The target was the co-chaperone DjlA N-terminal domain-containing protein from Hyphomicrobiales.

Target sequence: MENTVSLHQALIYGMVTITAVDAKVGDTELTRIGRLVQTLPVFKKFDPERLTHVTQECAEMLQVDGGLDAVLALIGEAVPADLTETAYALAVEIAVSDLNIAQEEVRFLARLRDALKLDKLVTSAIERSATARYQSS

Starting minibinder sequence: SIFDGLLAQTRKLKKESTDPQEIKNYKLLIKKVKKLKKKVKAGDVDGANKALKDVQEVSRLLGIEERVPYFVAMVAIILALKKQAQ

Predicted complex (target, then binder):
């Protein structure tokens, strides 16, 4: 039996996982995830009250041996080709919240790029756009 | 940090409470969150997991909703990723 998740679960898994790979998790990142699921068109039919439950599911999957590989595989399987850039952009949105992307976040983003089968030129453009929007000096 | 955010919210709820048992449990929650923060910072995954369960239990006794279950889930993700890196 194929083990799959919904599009909304996959998008949230990417955002919560990149939040956690950094040793420093701030309230800003958590607030931003909540705001994104309440406001973006891709989450239109997602019940925001389910964010906590989806995050708990991700936590349980990550606790199993090889859990990070499994979560990345589920994301790659669940995100349709026309939304892979959206999935990557959401993870980047979370990662740039403190103006600097930690090395652990860079490594996760590279693995996410590969799981989503995205071109490095495309992912670099997404990263630069997000950085430009949050830069203040 | 997510720990400092939860501590600030807990202190606010403690100040607003007039029930002595609730105030006692909020003080206990503050103590447990501080211990959890220390264990996570030290990289003590097993100790942090035990401290996380204590935070969950006191939060359940207080009936605190919304933020605490999400906080617990995020800390669980952090600890799972730290364990896999070891």

All structures and outcomes described here were predicted computationally, and none was measured.

## Variant 1

Gly5Ser with Ala76Met was predicted to be beneficial for binding relative to the starting design. In the binder's fourth helix, Ala76 had only grazed target Ala59 and Gln63, whereas the longer methionine packed against Ala59 and formed a backbone-mediated hydrogen bond with Gln63. Ser5, in the first helix, remained at the fringe of target Asp27. Binder Pro69 and Met74 also gained packing on target Thr52 and Val25, respectively. Added nonpolar contact may have helped, although neither mutation was tested alone. This variant became the parent.

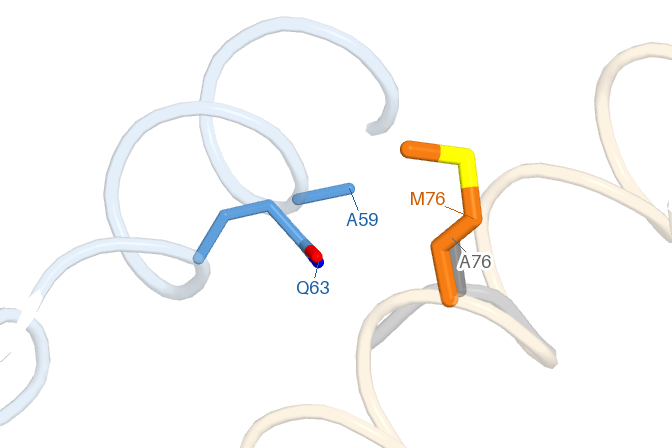
Ala76Met beside target Ala59 and Gln63, with the old side chain in gray, the new one in orange and target residues in blue. In every panel, a dashed line is a polar contact in that particular model; the text counts only contacts that most of the models share.

## Variant 2

Ser1Pro with Ile77Leu greatly weakened predicted binding. In the parent, Ser1 lay loosely against the target's Val25–Asp27 stretch, while Ile77, in the fourth helix, packed among target Val16, Ala20, Cys58, Ala59 and Leu62. The variant could not be placed confidently on the target. Leucine's different branching may have fitted this hydrophobic patch poorly, but the proline could also have been responsible. The parent was retained.

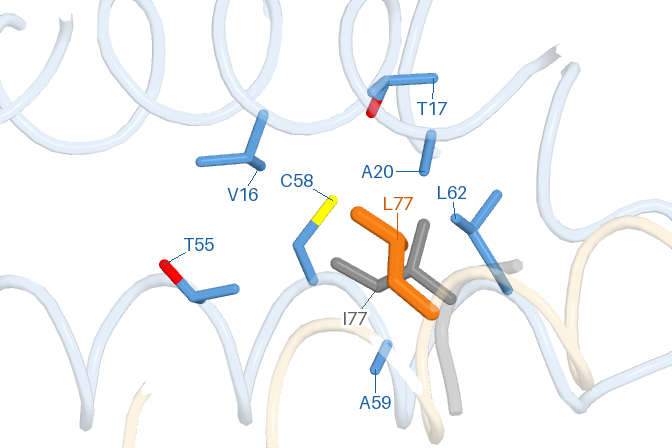
Ile77Leu with target Val16, Ala20, Cys58, Ala59 and Leu62.

## Variant 3

Under Ile2Val and Tyr70Leu, predicted affinity went down, and neither mutation was kept. Val2, in the first helix, preserved isoleucine's packing on target Val25 and Leu30 and added a backbone hydrogen bond to Val25. Tyr70, in the fourth helix, had contacted target Leu30 and Thr55, but leucine retained only Thr55. An aromatic ring may have been better at spanning the two target helices that carry these residues.

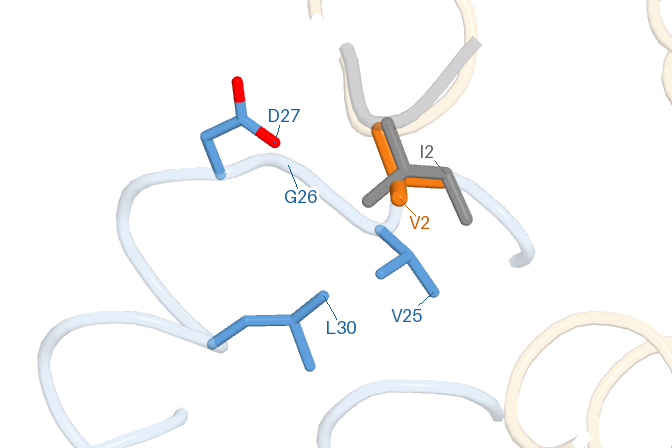
Ile2Val beside target Val25, Gly26, Asp27 and Leu30.

## Variant 4

Introducing Tyr70Ile and Lys82Trp resulted in a large predicted loss of binding. Ile70 exchanged the tyrosine's contacts with target Leu30 and Thr55 for Leu51 and Thr52. Farther along the same helix, Lys82 had brushed target Ala23, while tryptophan made no stable contact. Binder Ile77 also lost target Cys58. Removing the ring at position 70 may again have been costly, though the tryptophan's share was unresolved. The pair was discarded.

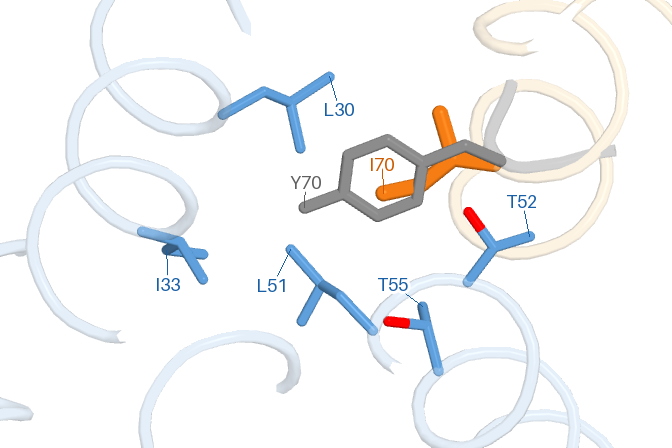
Tyr70Ile with target Leu30, Leu51, Thr52 and Thr55.

## Variant 5

Ile2Val with Ile78Ser left the binder's modelled hold on the target much looser than the parent's. Val2 kept its packing and formed backbone-mediated hydrogen bonds with target Val25 and Asp27. Ile78, in the fourth helix, had covered target Ala20, Ala23 and Val25, whereas serine only skimmed the alanines. A small polar side chain probably left this nonpolar surface poorly covered. The parent was unchanged.

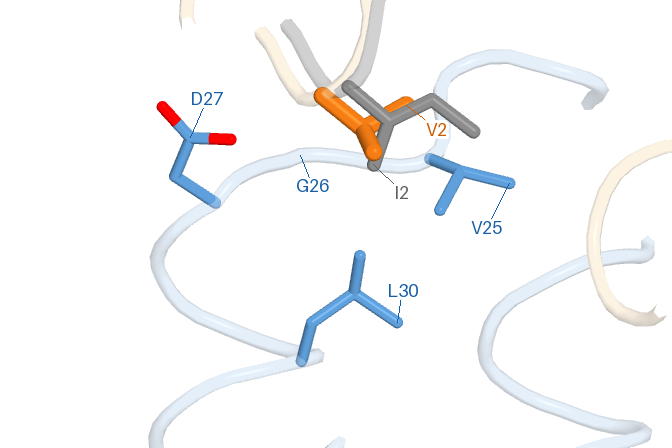
Ile2Val near the target's Val25–Asp27 stretch and Leu30.

## Variant 6

Met74Gln with Ile77Ala was predicted to be strongly detrimental to binding and was not carried forward. Met74 had packed on target Val16, Thr19, Val25 and Leu30, one helical turn from Ile77, which shared Val16. No reliable complex was obtained. Introducing a polar amide while shortening its neighbor plausibly removed much of the hydrophobic center of the interface.

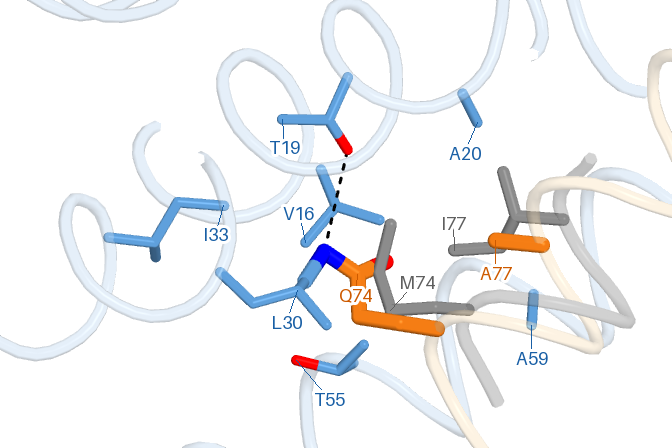
Met74Gln and Ile77Ala with target Val16, Thr19, Ala20, Leu30 and Ala59.

## Variant 7

Ile2Leu with Ile77Val markedly weakened predicted binding. Leu2 contacted target Val25 and Leu30, as isoleucine had. The shorter Val77 kept target Val16, Ala20 and Ala59 but lost Cys58 and Leu62. Binder Met74, Met76 and Leu81 lost contacts with target Val25, Gln63 and Leu68, respectively, while binder Gln84 gained a hydrogen bond to the target's Val64 backbone. These scattered changes did not establish which mutation was responsible, and both were dropped.

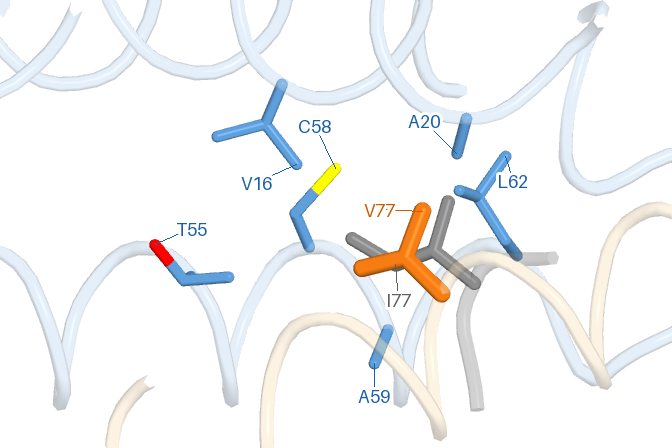
Ile77Val with target Val16, Ala20, Cys58, Ala59 and Leu62.

## Variant 8

Under Ile77Ala and Ile78Phe, computed affinity fell sharply. Ala77 packed only on target Ala59. Phe78 kept target Ala23 and Val25 but traded Ala20 for Asp22, and binder Met76 and Met74 also lost packing. Extra bulk at position 78 apparently extended toward the target loop instead of filling the space vacated at position 77. The parent was retained.

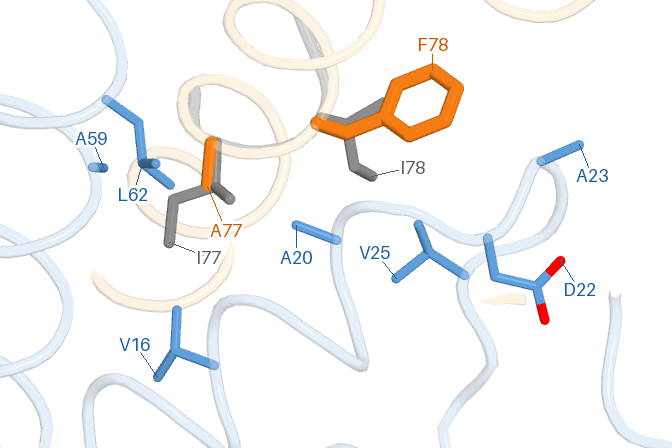
Ile77Ala and Ile78Phe with target Val16, Ala20, Asp22, Ala23, Val25 and Ala59.

## Variant 9

When the binder took on Ser1Arg and Ile2Ala, the result was a severe loss of predicted binding. Arg1 merely grazed target Val25 and formed no salt bridge with nearby Asp27. Ala2 packed on target Val25 and Gly26, with a backbone hydrogen bond to Val25, but no longer reached Leu30. That lost hydrophobic contact may have outweighed new packing between binder Tyr70 and target Thr52. Neither mutation was kept.

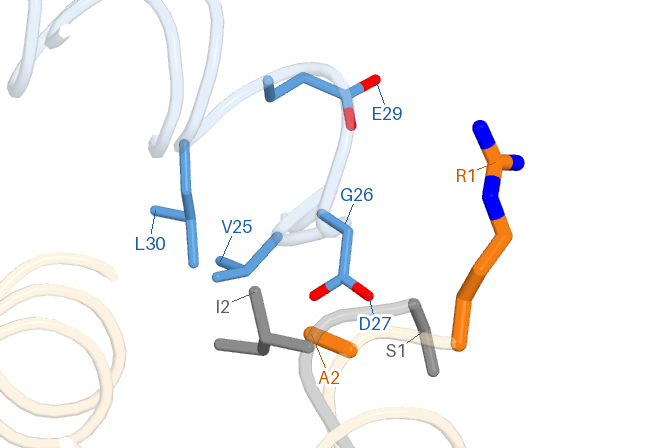
Ser1Arg and Ile2Ala beside target Val25, Gly26, Asp27, Glu29 and Leu30.

## Variant 10

Ile2Leu with Ile77Trp left the predicted grip on the target far looser, and the pair was rejected. Without a dependable binding pose, the new contacts could not be assessed. The indole was probably too large for the space Ile77 had occupied between target Val16, Ala20 and Leu62, although Leu2 had also been present in the unfavorable variant 7.

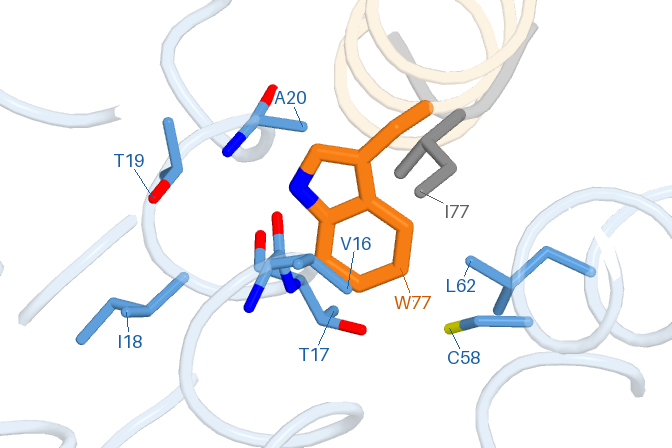
Ile77Trp laid onto the earlier design's pose, with target Val16, Thr19, Ala20, Cys58 and Leu62.

## Variant 11

Ser1Thr with Ala80Glu was expected to be highly detrimental relative to the parent, which was retained. Ser1 had been peripheral, while Ala80, in the fourth helix, had rested against target Leu62 and Gln63. The variant's position on the target was uncertain. A longer, charged side chain may have been difficult to accommodate at so close a contact, but its effect was not separated from the threonine's.

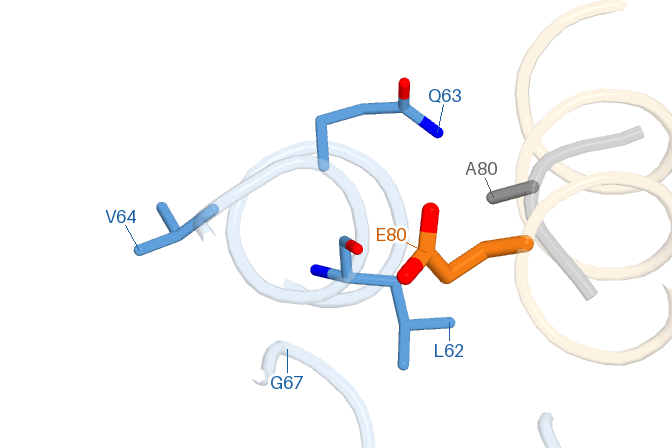
Ala80Glu beside target Leu62, Gln63, Val64 and Gly67.

## Variant 12

Met76Thr with Ile77Phe substantially weakened modelled binding and was discarded. These mutations replaced the methionine lying on target Ala59 and Gln63 together with the adjacent central isoleucine, and no credible complex emerged. Threonine has less reach and favors helices less than methionine, while a rigid phenyl ring may have crowded the surface around target Val16 and Cys58.

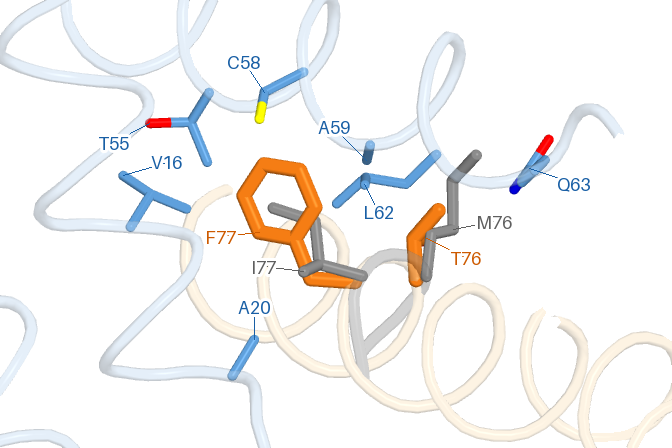
Met76Thr and Ile77Phe with target Val16, Ala20, Cys58, Ala59, Leu62 and Gln63.

## Variant 13

Under Ile77Tyr and Leu81Glu, predicted affinity dropped steeply. Leu81, one turn beyond Ile77, had packed on target Ala20, Val21, Leu62 and Leu68. The variant again lacked a trustworthy pose. Crowding by the tyrosine and the cost of burying a carboxylate among nonpolar residues were both plausible causes. The parent was unchanged.

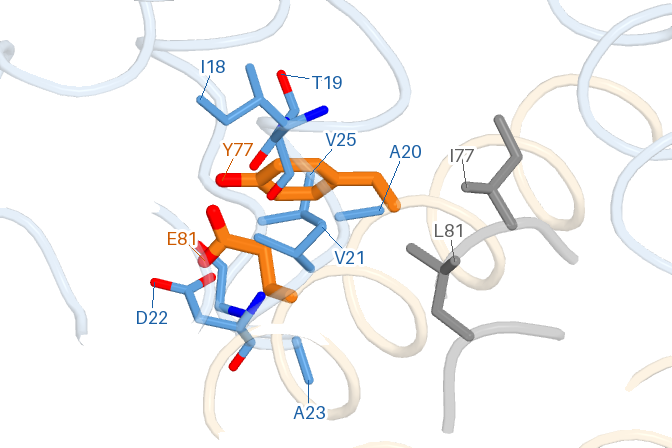
Ile77Tyr and Leu81Glu laid onto the earlier design's pose, beside target residues Ile18 through Val25.

## Variant 14

Introducing Pro69Asp and Tyr70Phe produced an improvement in predicted binding. Phe70 kept the tyrosine's contacts with target Leu30 and Thr55 and added Leu51 and Thr52. Asp69 only brushed target Thr52 and Gln56, whereas proline had packed on Thr52, and binder Met74 lost target Val25. Removing the hydroxyl may have let the ring settle more fully against the leucines. Aspartate could also have suited the early part of the helix, so neither mutation could be credited alone. This variant became the new parent.

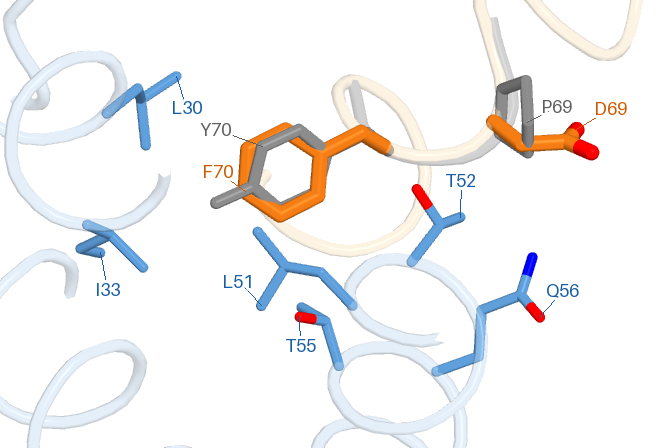
Pro69Asp and Tyr70Phe with target Leu30, Leu51, Thr52, Thr55 and Gln56.

## Variant 15

Ala48Gly with Glu57Lys left the computed hold on the target essentially as it was. Both positions lay in the binder's third helix and made no persistent target contact before or after mutation, which probably explained why even a charge reversal had little effect. The variant 14 parent was retained.

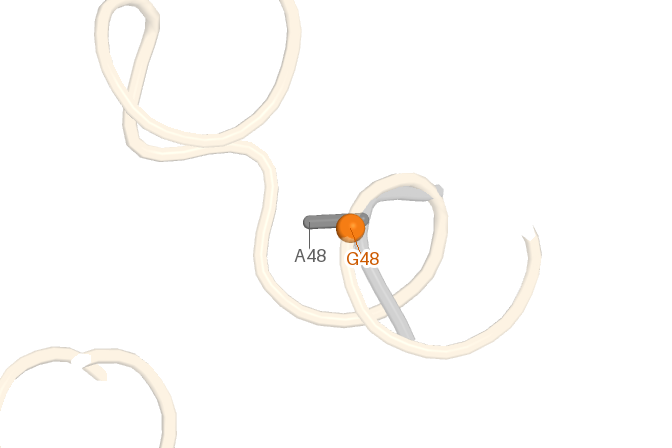
Ala48Gly, with no target residue close enough to be drawn.

## Variant 16

Phe70Ala with Leu81Gln was predicted to be very detrimental to binding. The mutations removed the ring lying across target Leu30, Leu51, Thr52 and Thr55, and placed an amide where leucine had met target Ala20, Val21 and Leu68. No convincing pose was found, consistent with the loss of hydrophobic anchors at both ends of the binding helix. Neither mutation was adopted.

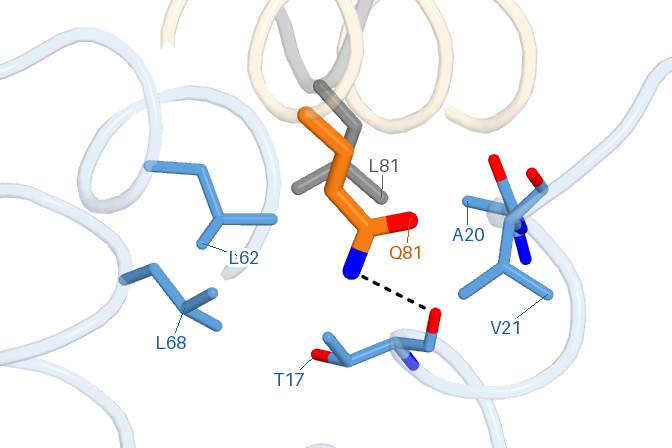
Leu81Gln with target Thr17, Ala20, Val21, Leu62 and Leu68.

## Variant 17

Ile78Thr with Ala80Ser weakened predicted binding and was not kept. Thr78 retained target Ala23 but lost Ala20 and Val25, while Ser80 retained target Leu62 but lost Gln63. Each mutation introduced a hydroxyl without gaining a hydrogen bond to the target, so the reduced packing apparently went uncompensated.

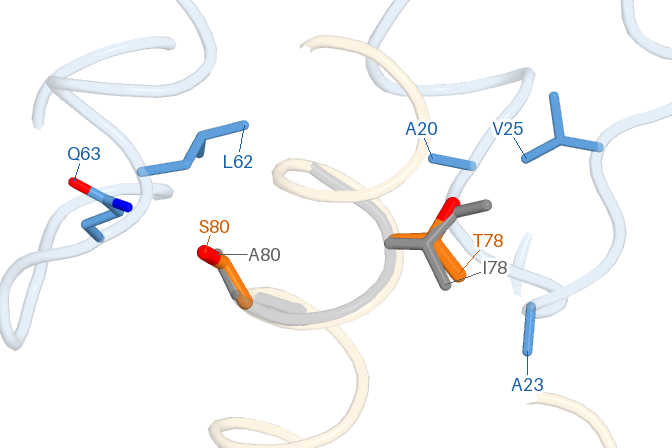
Ile78Thr and Ala80Ser with target Ala20, Ala23, Val25, Leu62 and Gln63.

## Variant 18

Under Ala73Asn and Ile78Val, expected affinity went down considerably. Asn73, in the fourth helix, preserved alanine's packing on target Thr55 and Gln56 and added a hydrogen bond to the Thr52 backbone. Val78 kept target Ala20 and Ala23 but lost Val25, and binder Ile77 lost target Cys58. These modest changes did not fully explain so large a decline, although the bulkier asparagine may have disturbed the helix's seating. The parent was retained.

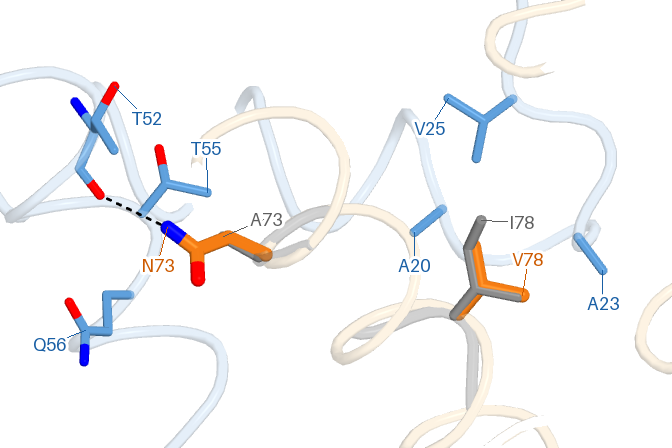
Ala73Asn and Ile78Val with target Ala20, Ala23, Val25, Thr52, Thr55 and Gln56.

## Variant 19

When the binder took on Ser1Asn and Ile77Val, the result was no appreciable change in predicted binding, and the parent was kept. Asn1 stayed at the margin of the target's Val25–Asp27 stretch. Val77 again lost target Cys58 and Leu62, and binder Ala73 and Met76 lost target Gln56 and Ala59, respectively. In exchange, binder Asp69 packed on target Thr52 and binder Gln84 hydrogen-bonded to the target's Val64 backbone. Valine was therefore tolerated here, suggesting that the decline in variant 7 involved Ile2Leu or the different parent.

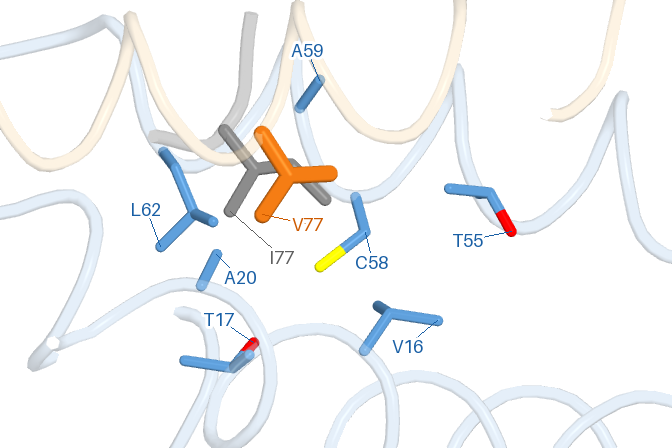
Ile77Val with target Val16, Thr17, Ala20, Cys58, Ala59 and Leu62.

## Final design

Variant 14 was the best design overall, carrying Gly5Ser, Pro69Asp, Tyr70Phe and Ala76Met. It was predicted to bind far better than the starting design, through a confidently modelled interface in which binder Ser5 hydrogen-bonded to target Asp27.

Final sequence: SIFDSLLAQTRKLKKESTDPQEIKNYKLLIKKVKKLKKKVKAGDVDGANKALKDVQEVSRLLGIEERVDFFVAMVMIILALKKQAQ

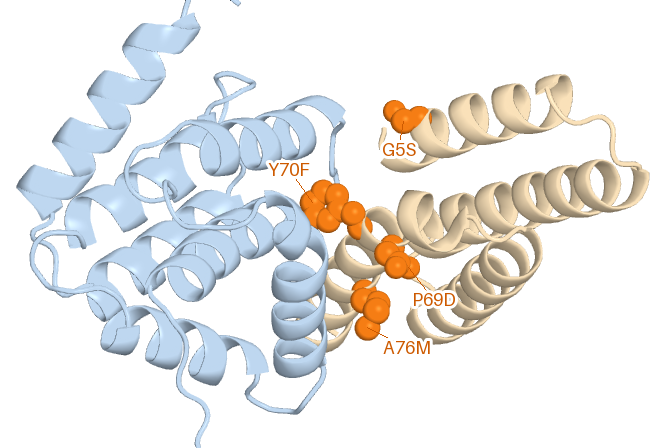
The final complex, with the target in pale blue, the binder in pale orange and side chains that differ from the start as orange spheres.

## Preferences of the target

The predictions favored a largely nonpolar face on the binder's fourth helix. At its center, Met74 covered target Val16, Thr19 and Leu30, and Ile77 lay among target Val16, Ala20, Cys58, Ala59 and Leu62. Position 77 appeared to need a medium-sized, β-branched side chain: valine was tolerated in one setting, whereas every variant with alanine, leucine or an aromatic residue there fared much worse.

Around this center, the favored binder residues were an aromatic at 70, with phenylalanine reaching target Leu30 and Leu51; isoleucine at 78, spanning target Ala20, Ala23 and Val25; and leucine at 81, against target Val21 and Leu68. Small alanines suited the close contacts at 73 and 80, methionine at 76 added packing on target Ala59, and Ile2 supplied contact with target Val25 and Leu30 from the first helix.

The predictions argued against polar or charged substitutions at binder positions 73, 74, 78, 80 and 81, and against shortening the side chains at 2, 70 and 78. New hydrogen bonds did not rescue variants 3, 5 or 18, each of which lost hydrophobic packing. Because all mutations were tested in pairs, these preferences for individual positions remained inferences.